An acidic helix with an exposed hydrophobic patch poses a mixed chemical problem: a binder has to cover the nonpolar side chains while giving the charged ones beside them either a partner or access to water. Here the helix belongs to a helix-turn-helix protein from Paenibacillus, and the binder is a nanobody. Every structure and binding outcome below is a computational prediction, not a measurement.

Target sequence: MTKDKNSTTTIDQDHPALLSAPIVLGRYLRKIREDKGYSYRQASDVTDISHSYIKNVENGIDPRSQKEIIIQTDKLQKFARGYEIPYETLLEKAGIVKKAQPEISDEERNVIFISRLEQLIEENSISILKLAKKTEISMEQITEILEGTAKASIEDIYSLAAALKVTPDYLAGYAADKKGFHPDTPELNELLSFINGAGVQLYGKPLSKEDKGKIIAAVKVIFSDASQRQMEEK

Starting nanobody: QVQLVESGGGLVQPGGSLRLSCVDSRSILSGFVNNWYRQAPGKERELVAALRPRGRANYADSVKGRFTISRDNAKNTVYLQMRDLKPEDTAVYYCNLLDVDSPVLSPWGQGTQVTVSS

Backbone model:
């Protein structure tokens, strides 16, 4: 009898700790779809994601590049909404966050800000001179911000975001969606800035970075859901 | 999970050079910042260098002019070239991905030890 592989040395090759994040996410999403009894077309209907993309995500490999798929967060939000599962669970399965992982540091957020600023300048085909005129920020200051040698003030971020037609929350690295916290909701932007930047306390103690991150994520989910309902009612 | 493997650390004398490597054999890095961090004993982890998706880099003041981050797309490898090494550069060095879209970090690897001593 030659069952030694199965009985004496079997390693769980499917154990999540042994699989890459794209494979773990893909298997999780496949299980959800199959548990709900959805075909790929039915899954496409509830998620607003093409059925071919859903199949590729479930397999974890982009068939064109033959490399693992790095799923974008807008797609994760669509899966979460369509399959009615927590977005944070999908972030964990995707390997983007760890359970109990704190929010990113101020230094990392600043790198995101610079990266988004650089991308938006190119996308808008705007020169540094023209951007400086629109924002009343000197060309030198904008250049130093892009090089990482100066930090943008709150006022700089608001002016740059307006000139580049995105929310300050997106530009500053707090939001994933360019329009998820749109400009005509200044109260929400002020709330998010207050939570993240202030010495906000709970029971007399400052909130940890972890607790701030949880609150911000919850607010973003609630607001995204409300915005979606308003758009669907049109 | 995205898996990043750090290598190239070692023992070097002050003024010496090392090149660290971060290999990601299974992903395309569009939309990600490629980071190097270091953590000395008893200190907080610090961001040392960041390579933005468009190819420009940020450096910590303490390493600017001595360290260079670069990427070889054909090898799916990010490098940290360290020159003029000093004892204060002694640390475990980690690479990581920072998702520009969802502001989250990839999981941490084991790192690679760099020791600068006379």
């Amino acid at each position: 009898m030659t069952k030694d592989k199965n009985s004496t040395t079997t390693i769980d090759q499917d154990h999540p700790a042994l699989l890459s994040a794209p494979i773990v996410l893909g298997r999780y999403l496949r299980k959800i779809r199959e548990d709900k009894g959805y075909s790929y077309r039915q899954a496409s209907d509830v998620t607003d994601i093409s059925h071919s993309y859903i199949k590729n995500v479930e397999n974890g490999i982009d068939p064109r590049s033959q490399k693992e798929i790095i799923i974008q967060t807008d797609k994760l939000q669509k899966f979460a909404r369509g399959y009615e599962i927590p977005y944070e669970t999908l972030l964990e399965k995707a390997g983007i966050v760890k359970k109990a992982q704190p929010e990113i540091s101020d230094e990392e957020r600043n790198v995101i800000f610079i990266s988004r600023l650089e991308q938006l300048i190119e996308e808008n085909s705007i020169s540094i001179l023209k951007l400086a005129k629109k924002t009343e920020i000197s060309m030198e200051q904008i250049t130093e911000i892009l090089e990482g040698t100066a930090k943008a003030s709150i006022e700089d971020i608001y002016s740059l975001a307006a000139a580049l037609k995105v929310t300050p929350d997106y530009l500053a690295g707090y939001a994933a969606d360019k329009k998820g916290f749109h400009p005509d909701t200044p109260e929400l932007n002020e709330l998010l800035s207050f939570i993240n930047g202030a010495g906000v306390q709970l029971y007399g103690k400052p909130l940890s970075k972890e607790d701030k991150g949880k609150i911000i994520a919850a607010v973003k989910v609630i607001f995204s859901d409300a915005s979606q309902r308003q758009m669907e009612e049109k | 999970q995205v898996q990043l493997v750090e290598s190239g650390g070692g023992l070097v004398q002050p003024g010496g050079s090392l090149r660290l490597s971060c290999v990601d054999s299974r992903s395309i890095l569009s939309g990600f910042v490629n980071n190097w961090y270091r953590q000395a004993p008893g200190k907080e982890r610090e961001l040392v260098a960041a390579l933005r998706p468009r190819g420009r880099a940020n450096y910590a003041d303490s390493v600017k002019g001595r360290f260079t981050i670069s990427r070889d797309n054909a090898k799916n490898t990010v490098y940290l070239q360290m020159r003029d090494l000093k004892p204060e550069d002694t640390a475990v060095y980690y690479c990581n991905l920072l998702d520009v879209d969802s502001p989250v970090l990839s999981p941490w690897g084991q790192g690679t030890q760099v020791t600068v001593s006379s």

Residues are numbered sequentially along each chain, with no antibody numbering scheme. At the start, the binder's V33 and A50 cover target V111, while its L98 and P103 rest on target I112. Binder arginines R52, R54 and R56 pair with target glutamates E118 and E122, and binder Y37 hydrogen-bonds to target E108. Each mutant is compared with the template, the best design up to that point.

## Mutant 1: S27T

The predicted binding verdict for S27T in the binder is steady. Neither serine nor threonine at this CDR1 position keeps a lasting contact with the target, so the added methyl group has no evident partner. The binder's placement changes, but the template is kept.

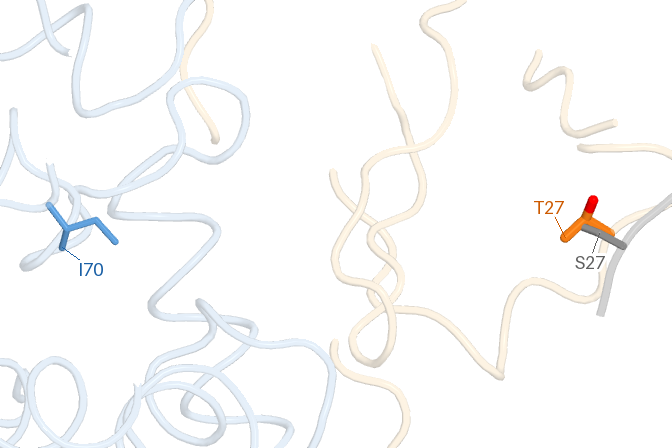
S27T near target I70, with the old side chain in gray, the new one in orange and target residues in blue. Each close-up shows one of several predicted models, with close polar atoms joined by dashes; the text follows the consensus of the predictions, so the two can differ.

## Mutant 2: R54S

R54S in the binder is expected to raise affinity for the target. In CDR2, arginine lies against target E118 and forms a salt bridge with E122. Serine gives up that bridge and hydrogen-bonds to E118 as the binder repositions. An exposed salt bridge can be worth little, and a short hydroxyl side chain may fit here with less loss of flexibility. R54S enters the template.

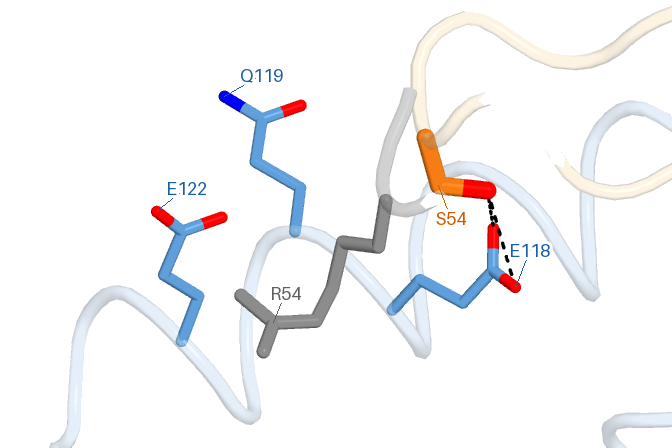
R54S with target E118, Q119 and E122.

## Mutant 3: S54Y

When introduced into this binder, S54Y is predicted to impair binding. Tyrosine spreads over target E118, Q119 and E122 in an altered pose, but serine's hydrogen bond to E118 disappears. Covering carboxylates with a bulky ring, without replacing their bonds to water, is probably a poor exchange. Serine stays.

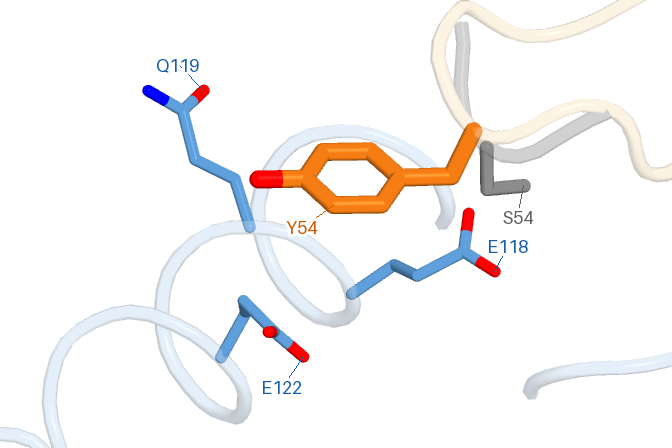
S54Y with target E118, Q119 and E122, the old binder laid onto the new pose.

## Mutant 4: R52K

For R52K in the binder, the computed verdict is much worsened binding. This CDR2 arginine lies along target V111, I114 and S115, forms a salt bridge with E118 and hydrogen-bonds to the L146 backbone. Lysine keeps the bridge and the I114 contact but loses V111, S115 and L146. As the binder moves, its N58 trades target V111 for a hydrogen bond to the E147 backbone. Charge alone seems insufficient: arginine's flat guanidinium group can donate hydrogen bonds in several directions while also covering surface. R52 is retained.

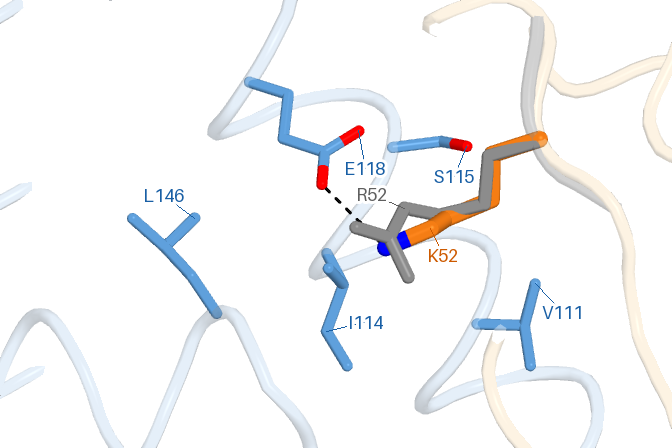
R52K with target V111, I114, S115, E118 and L146, the old binder laid onto the new pose.

## Mutant 5: P53K

P53K in the binder is expected to leave affinity intact. The CDR2 proline only grazes target S115, and lysine, in a somewhat different pose, only grazes Q119. The new positive charge finds no salt bridge despite the acidic surroundings. The template is unchanged.

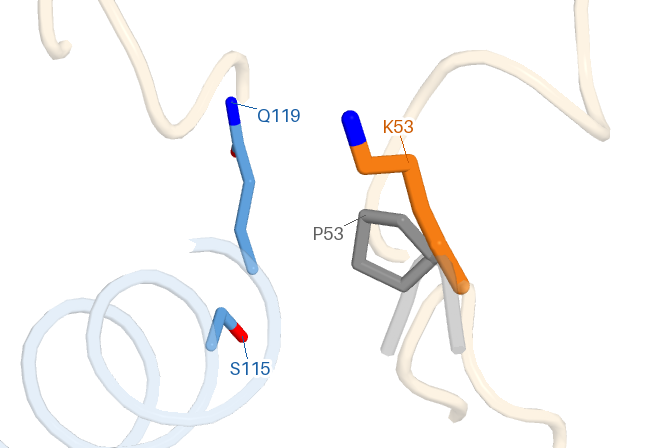
P53K with target S115 and Q119.

## Mutant 6: S102W

Introducing S102W has no appreciable effect on predicted binding. In CDR3, serine brushes target A176, and tryptophan leans on it more fully as the complex adjusts. A single alanine probably offers too little surface to reward so large a ring. Serine is kept.

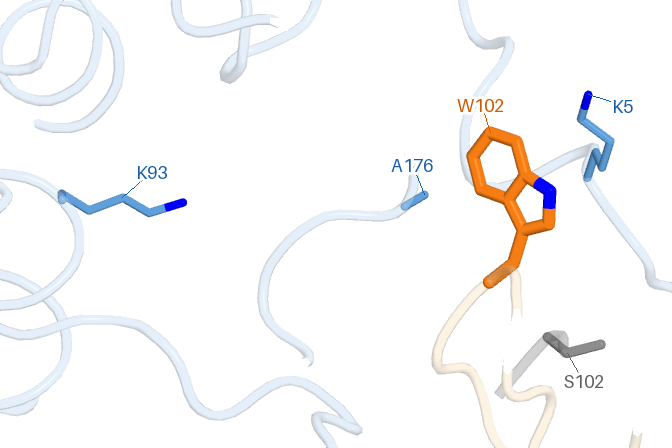
S102W with target K5, K93 and A176.

## Mutant 7: S54D

The predicted verdict for S54D in the binder is sharply worsened binding. No reliable complex emerges, so aspartate's contacts cannot be described. A plausible cause is that a negative charge replaces the hydroxyl bonded to target E118, setting two carboxylates against each other. Among the residues tried at this position, the small, neutral serine fares best and remains.

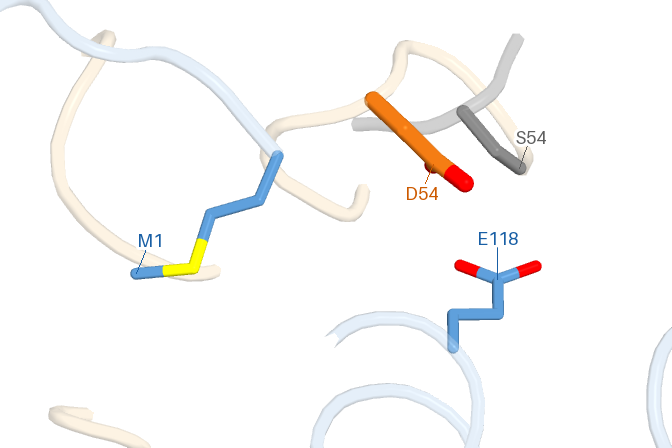
S54D with target M1 and E118.

## Mutant 8: P103M

P103M in the binder is expected to raise affinity. The CDR3 proline contacts only target I112. With the binder reseated, methionine keeps I112 and also reaches R116 and the loop formed by G173, Y174, A175 and A176. Its long, flexible, nonpolar side chain appears to fill the space between helix and loop that proline cannot span. P103M joins R54S in the template.

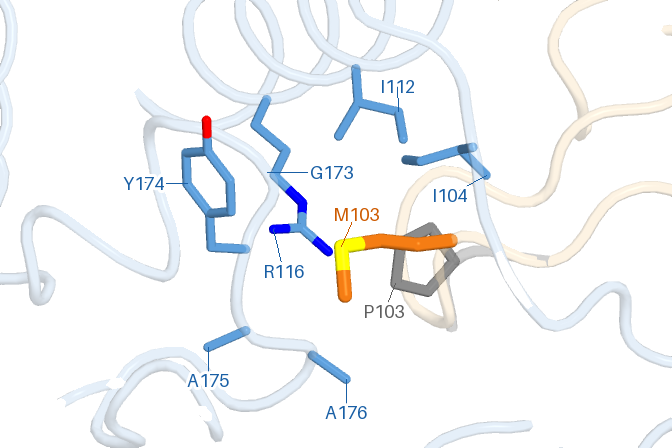
P103M with target I104, I112, R116 and G173 to A176, the old binder laid onto the new pose.

## Mutant 9: R26S

When introduced into this binder, R26S makes no real difference to modelled binding. Neither residue at this CDR1 position engages the target consistently. Elsewhere, binder R56 picks up a contact with target L146, without evident benefit. The template stands.

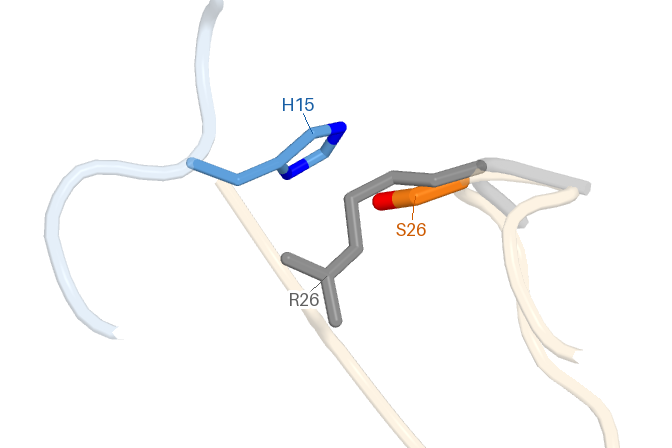
R26S near target H15, the old binder laid onto the new pose.

## Mutant 10: V104P

The computed verdict for V104P in the binder is greatly worsened binding. The CDR3 valine rests against target E88 and V97, whereas proline holds no contact. The binder rearranges and its M103 loses target Y174, although its L47 gains a contact with E108 and its D101 a hydrogen bond to Y170. Proline restricts the backbone and lacks an amide hydrogen, so it may distort the loop next to M103. The mutation is dropped.

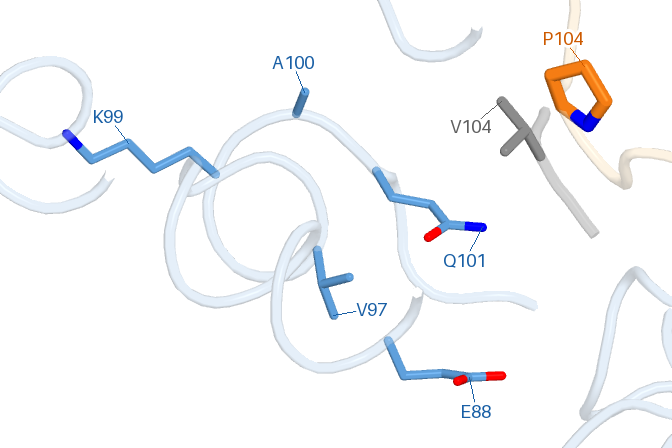
V104P with target E88, V97, K99, A100 and Q101.

## Mutant 11: F32K+D99N

F32K+D99N in the binder is expected to raise affinity. In CDR1, phenylalanine contacts target I96, while lysine lies against L18. In CDR3, aspartate only skims target Y87 and L91, while asparagine nestles against A17 and hydrogen-bonds to the backbone of P16, A17 and L19.

The new arrangement also brings in the binder's framework: Q1 meets target T10, and V2 touches L18 and forms a backbone hydrogen bond with I11. An amide can both donate and accept hydrogen bonds, which plausibly suits exposed backbone better than a carboxylate does. Neither mutation is tested alone, however, so the gain belongs to the pair, and both enter the template.

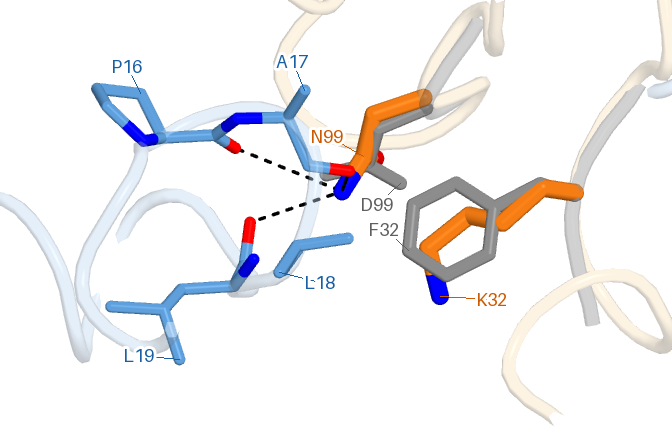
F32K+D99N with target P16, A17, L18 and L19, the old binder laid onto the new pose.

## Mutant 12: L97K+D101E

Introducing L97K+D101E into CDR3 is predicted to impair binding. Leucine lightly touches target L18, and lysine loses even that. Glutamate preserves aspartate's backbone hydrogen bond to target R116 and also lies against Y170, hydrogen-bonding to it. Meanwhile the pose changes, and binder Q1 and V2 release target T10, I11 and L18. These losses may outweigh the local gain, but neither mutation can be singled out, and neither is kept.

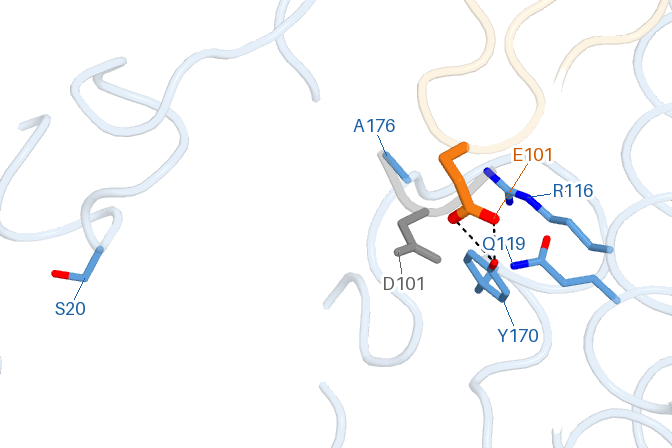
D101E with target S20, R116, Q119, Y170 and A176.

## Mutant 13: V104P

On the current template, the predicted verdict for V104P is much worsened binding. Valine now sits against target P16 and A17, and proline loses both. Binder L47 and D101 again gain target E108 and Y170, while binder Q1 and V2 detach from T10, I11 and L18. The same result with different neighbors suggests that proline disturbs the shape of CDR3 itself. Valine stays.

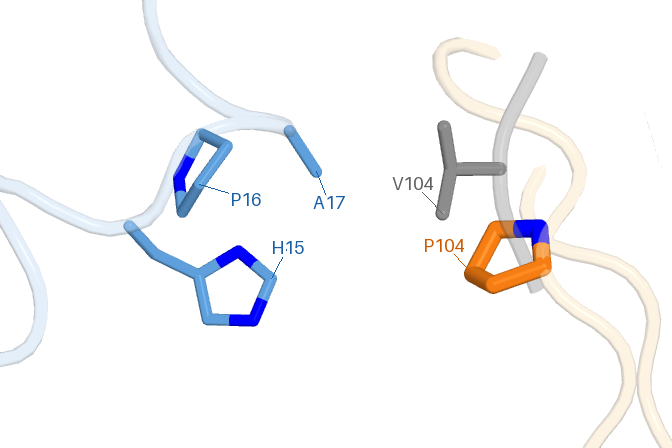
V104P with target H15, P16 and A17.

## Mutant 14: R56G

R56G in the binder is expected to leave affinity essentially intact. Glycine removes this CDR2 arginine's salt bridge with target E118 and adds no contact. The bridge may be dispensable because binder R52 and S54 already serve that glutamate. With no gain, the template keeps R56.

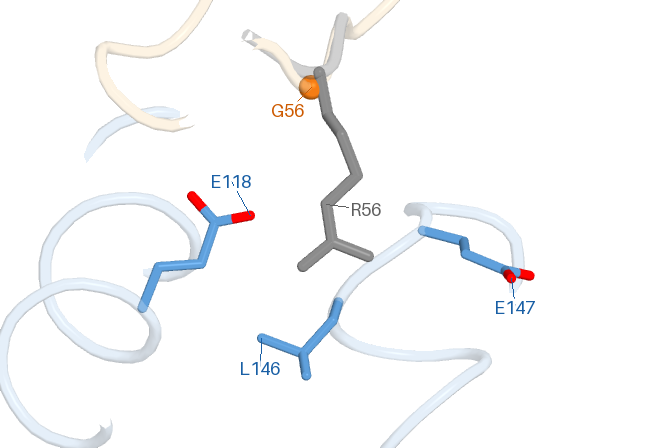
R56G with target E118, L146 and E147.

## Mutant 15: P107T

When introduced into this binder, P107T impairs modelled binding. The proline at the end of CDR3 fits against target I11 and H15, whereas threonine makes only glancing contact with D14 and H15. Binder V2 also loses its hold on target I11 and L18, and binder Q3 leaves T8. The rigid, nonpolar ring probably helps seat the target's N-terminal segment against the framework. Proline is retained.

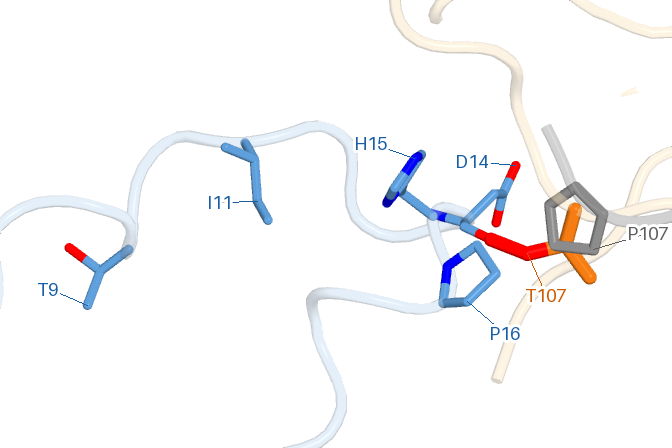
P107T with target T9, I11, D14, H15 and P16.

## Mutant 16: M103E

The computed verdict for M103E in the binder is worsened binding. Glutamate keeps most of methionine's neighbors and forms a salt bridge with target R116, but loses Y174, while binder L98 loses target E108. The bridge apparently does not repay the cost of placing a charge in a largely nonpolar space. Methionine remains.

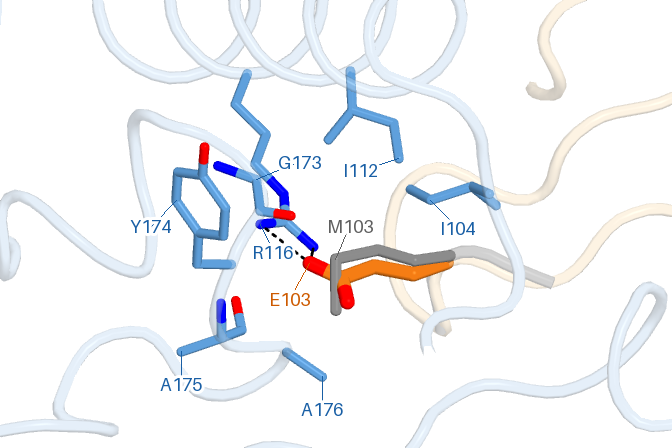
M103E with target I104, I112, R116 and G173 to A176, the old binder laid onto the new pose.

## What the predictions favor

The best design carries F32K+R54S+D99N+P103M. It is predicted to bind far better than the starting nanobody, with a confidently modelled interface.

Final nanobody: QVQLVESGGGLVQPGGSLRLSCVDSRSILSGKVNNWYRQAPGKERELVAALRPSGRANYADSVKGRFTISRDNAKNTVYLQMRDLKPEDTAVYYCNLLNVDSMVLSPWGQGTQVTVSS

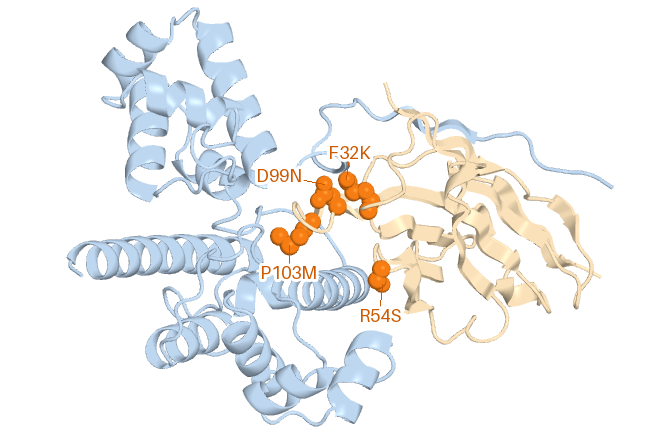
The whole final complex, with the target in pale blue, the binder in pale orange and side chains that differ from the start as orange spheres.

Along the target helix, the predictions favor nonpolar cover for V111 and I112, with a long, uncharged side chain such as methionine at binder position 103 reaching to the G173 to A176 loop. Target E118 is best served by arginine at binder position 52 and a small hydroxyl group at 54. The salt bridge from binder R56 appears optional, and the mutations tried at 26, 27, 53 and 102 change little.

The target's N-terminal segment supplies a second surface. The binder's K32 and N99, favored as a pair, meet target P16 to L19, with binder V104 and P107 providing nonpolar support nearby. The framework runs along target D4 to I11 through backbone hydrogen bonds, although no mutant tests those framework positions directly.

At the binder's key positions, the predictions argue against lysine at 52, an acid or a bulky ring at 54, glutamate at 103, proline at 104, threonine at 107 and the L97K+D101E pair. Above all, they favor side chains that fit the local shape and satisfy hydrogen bonds over those that merely add a complementary charge.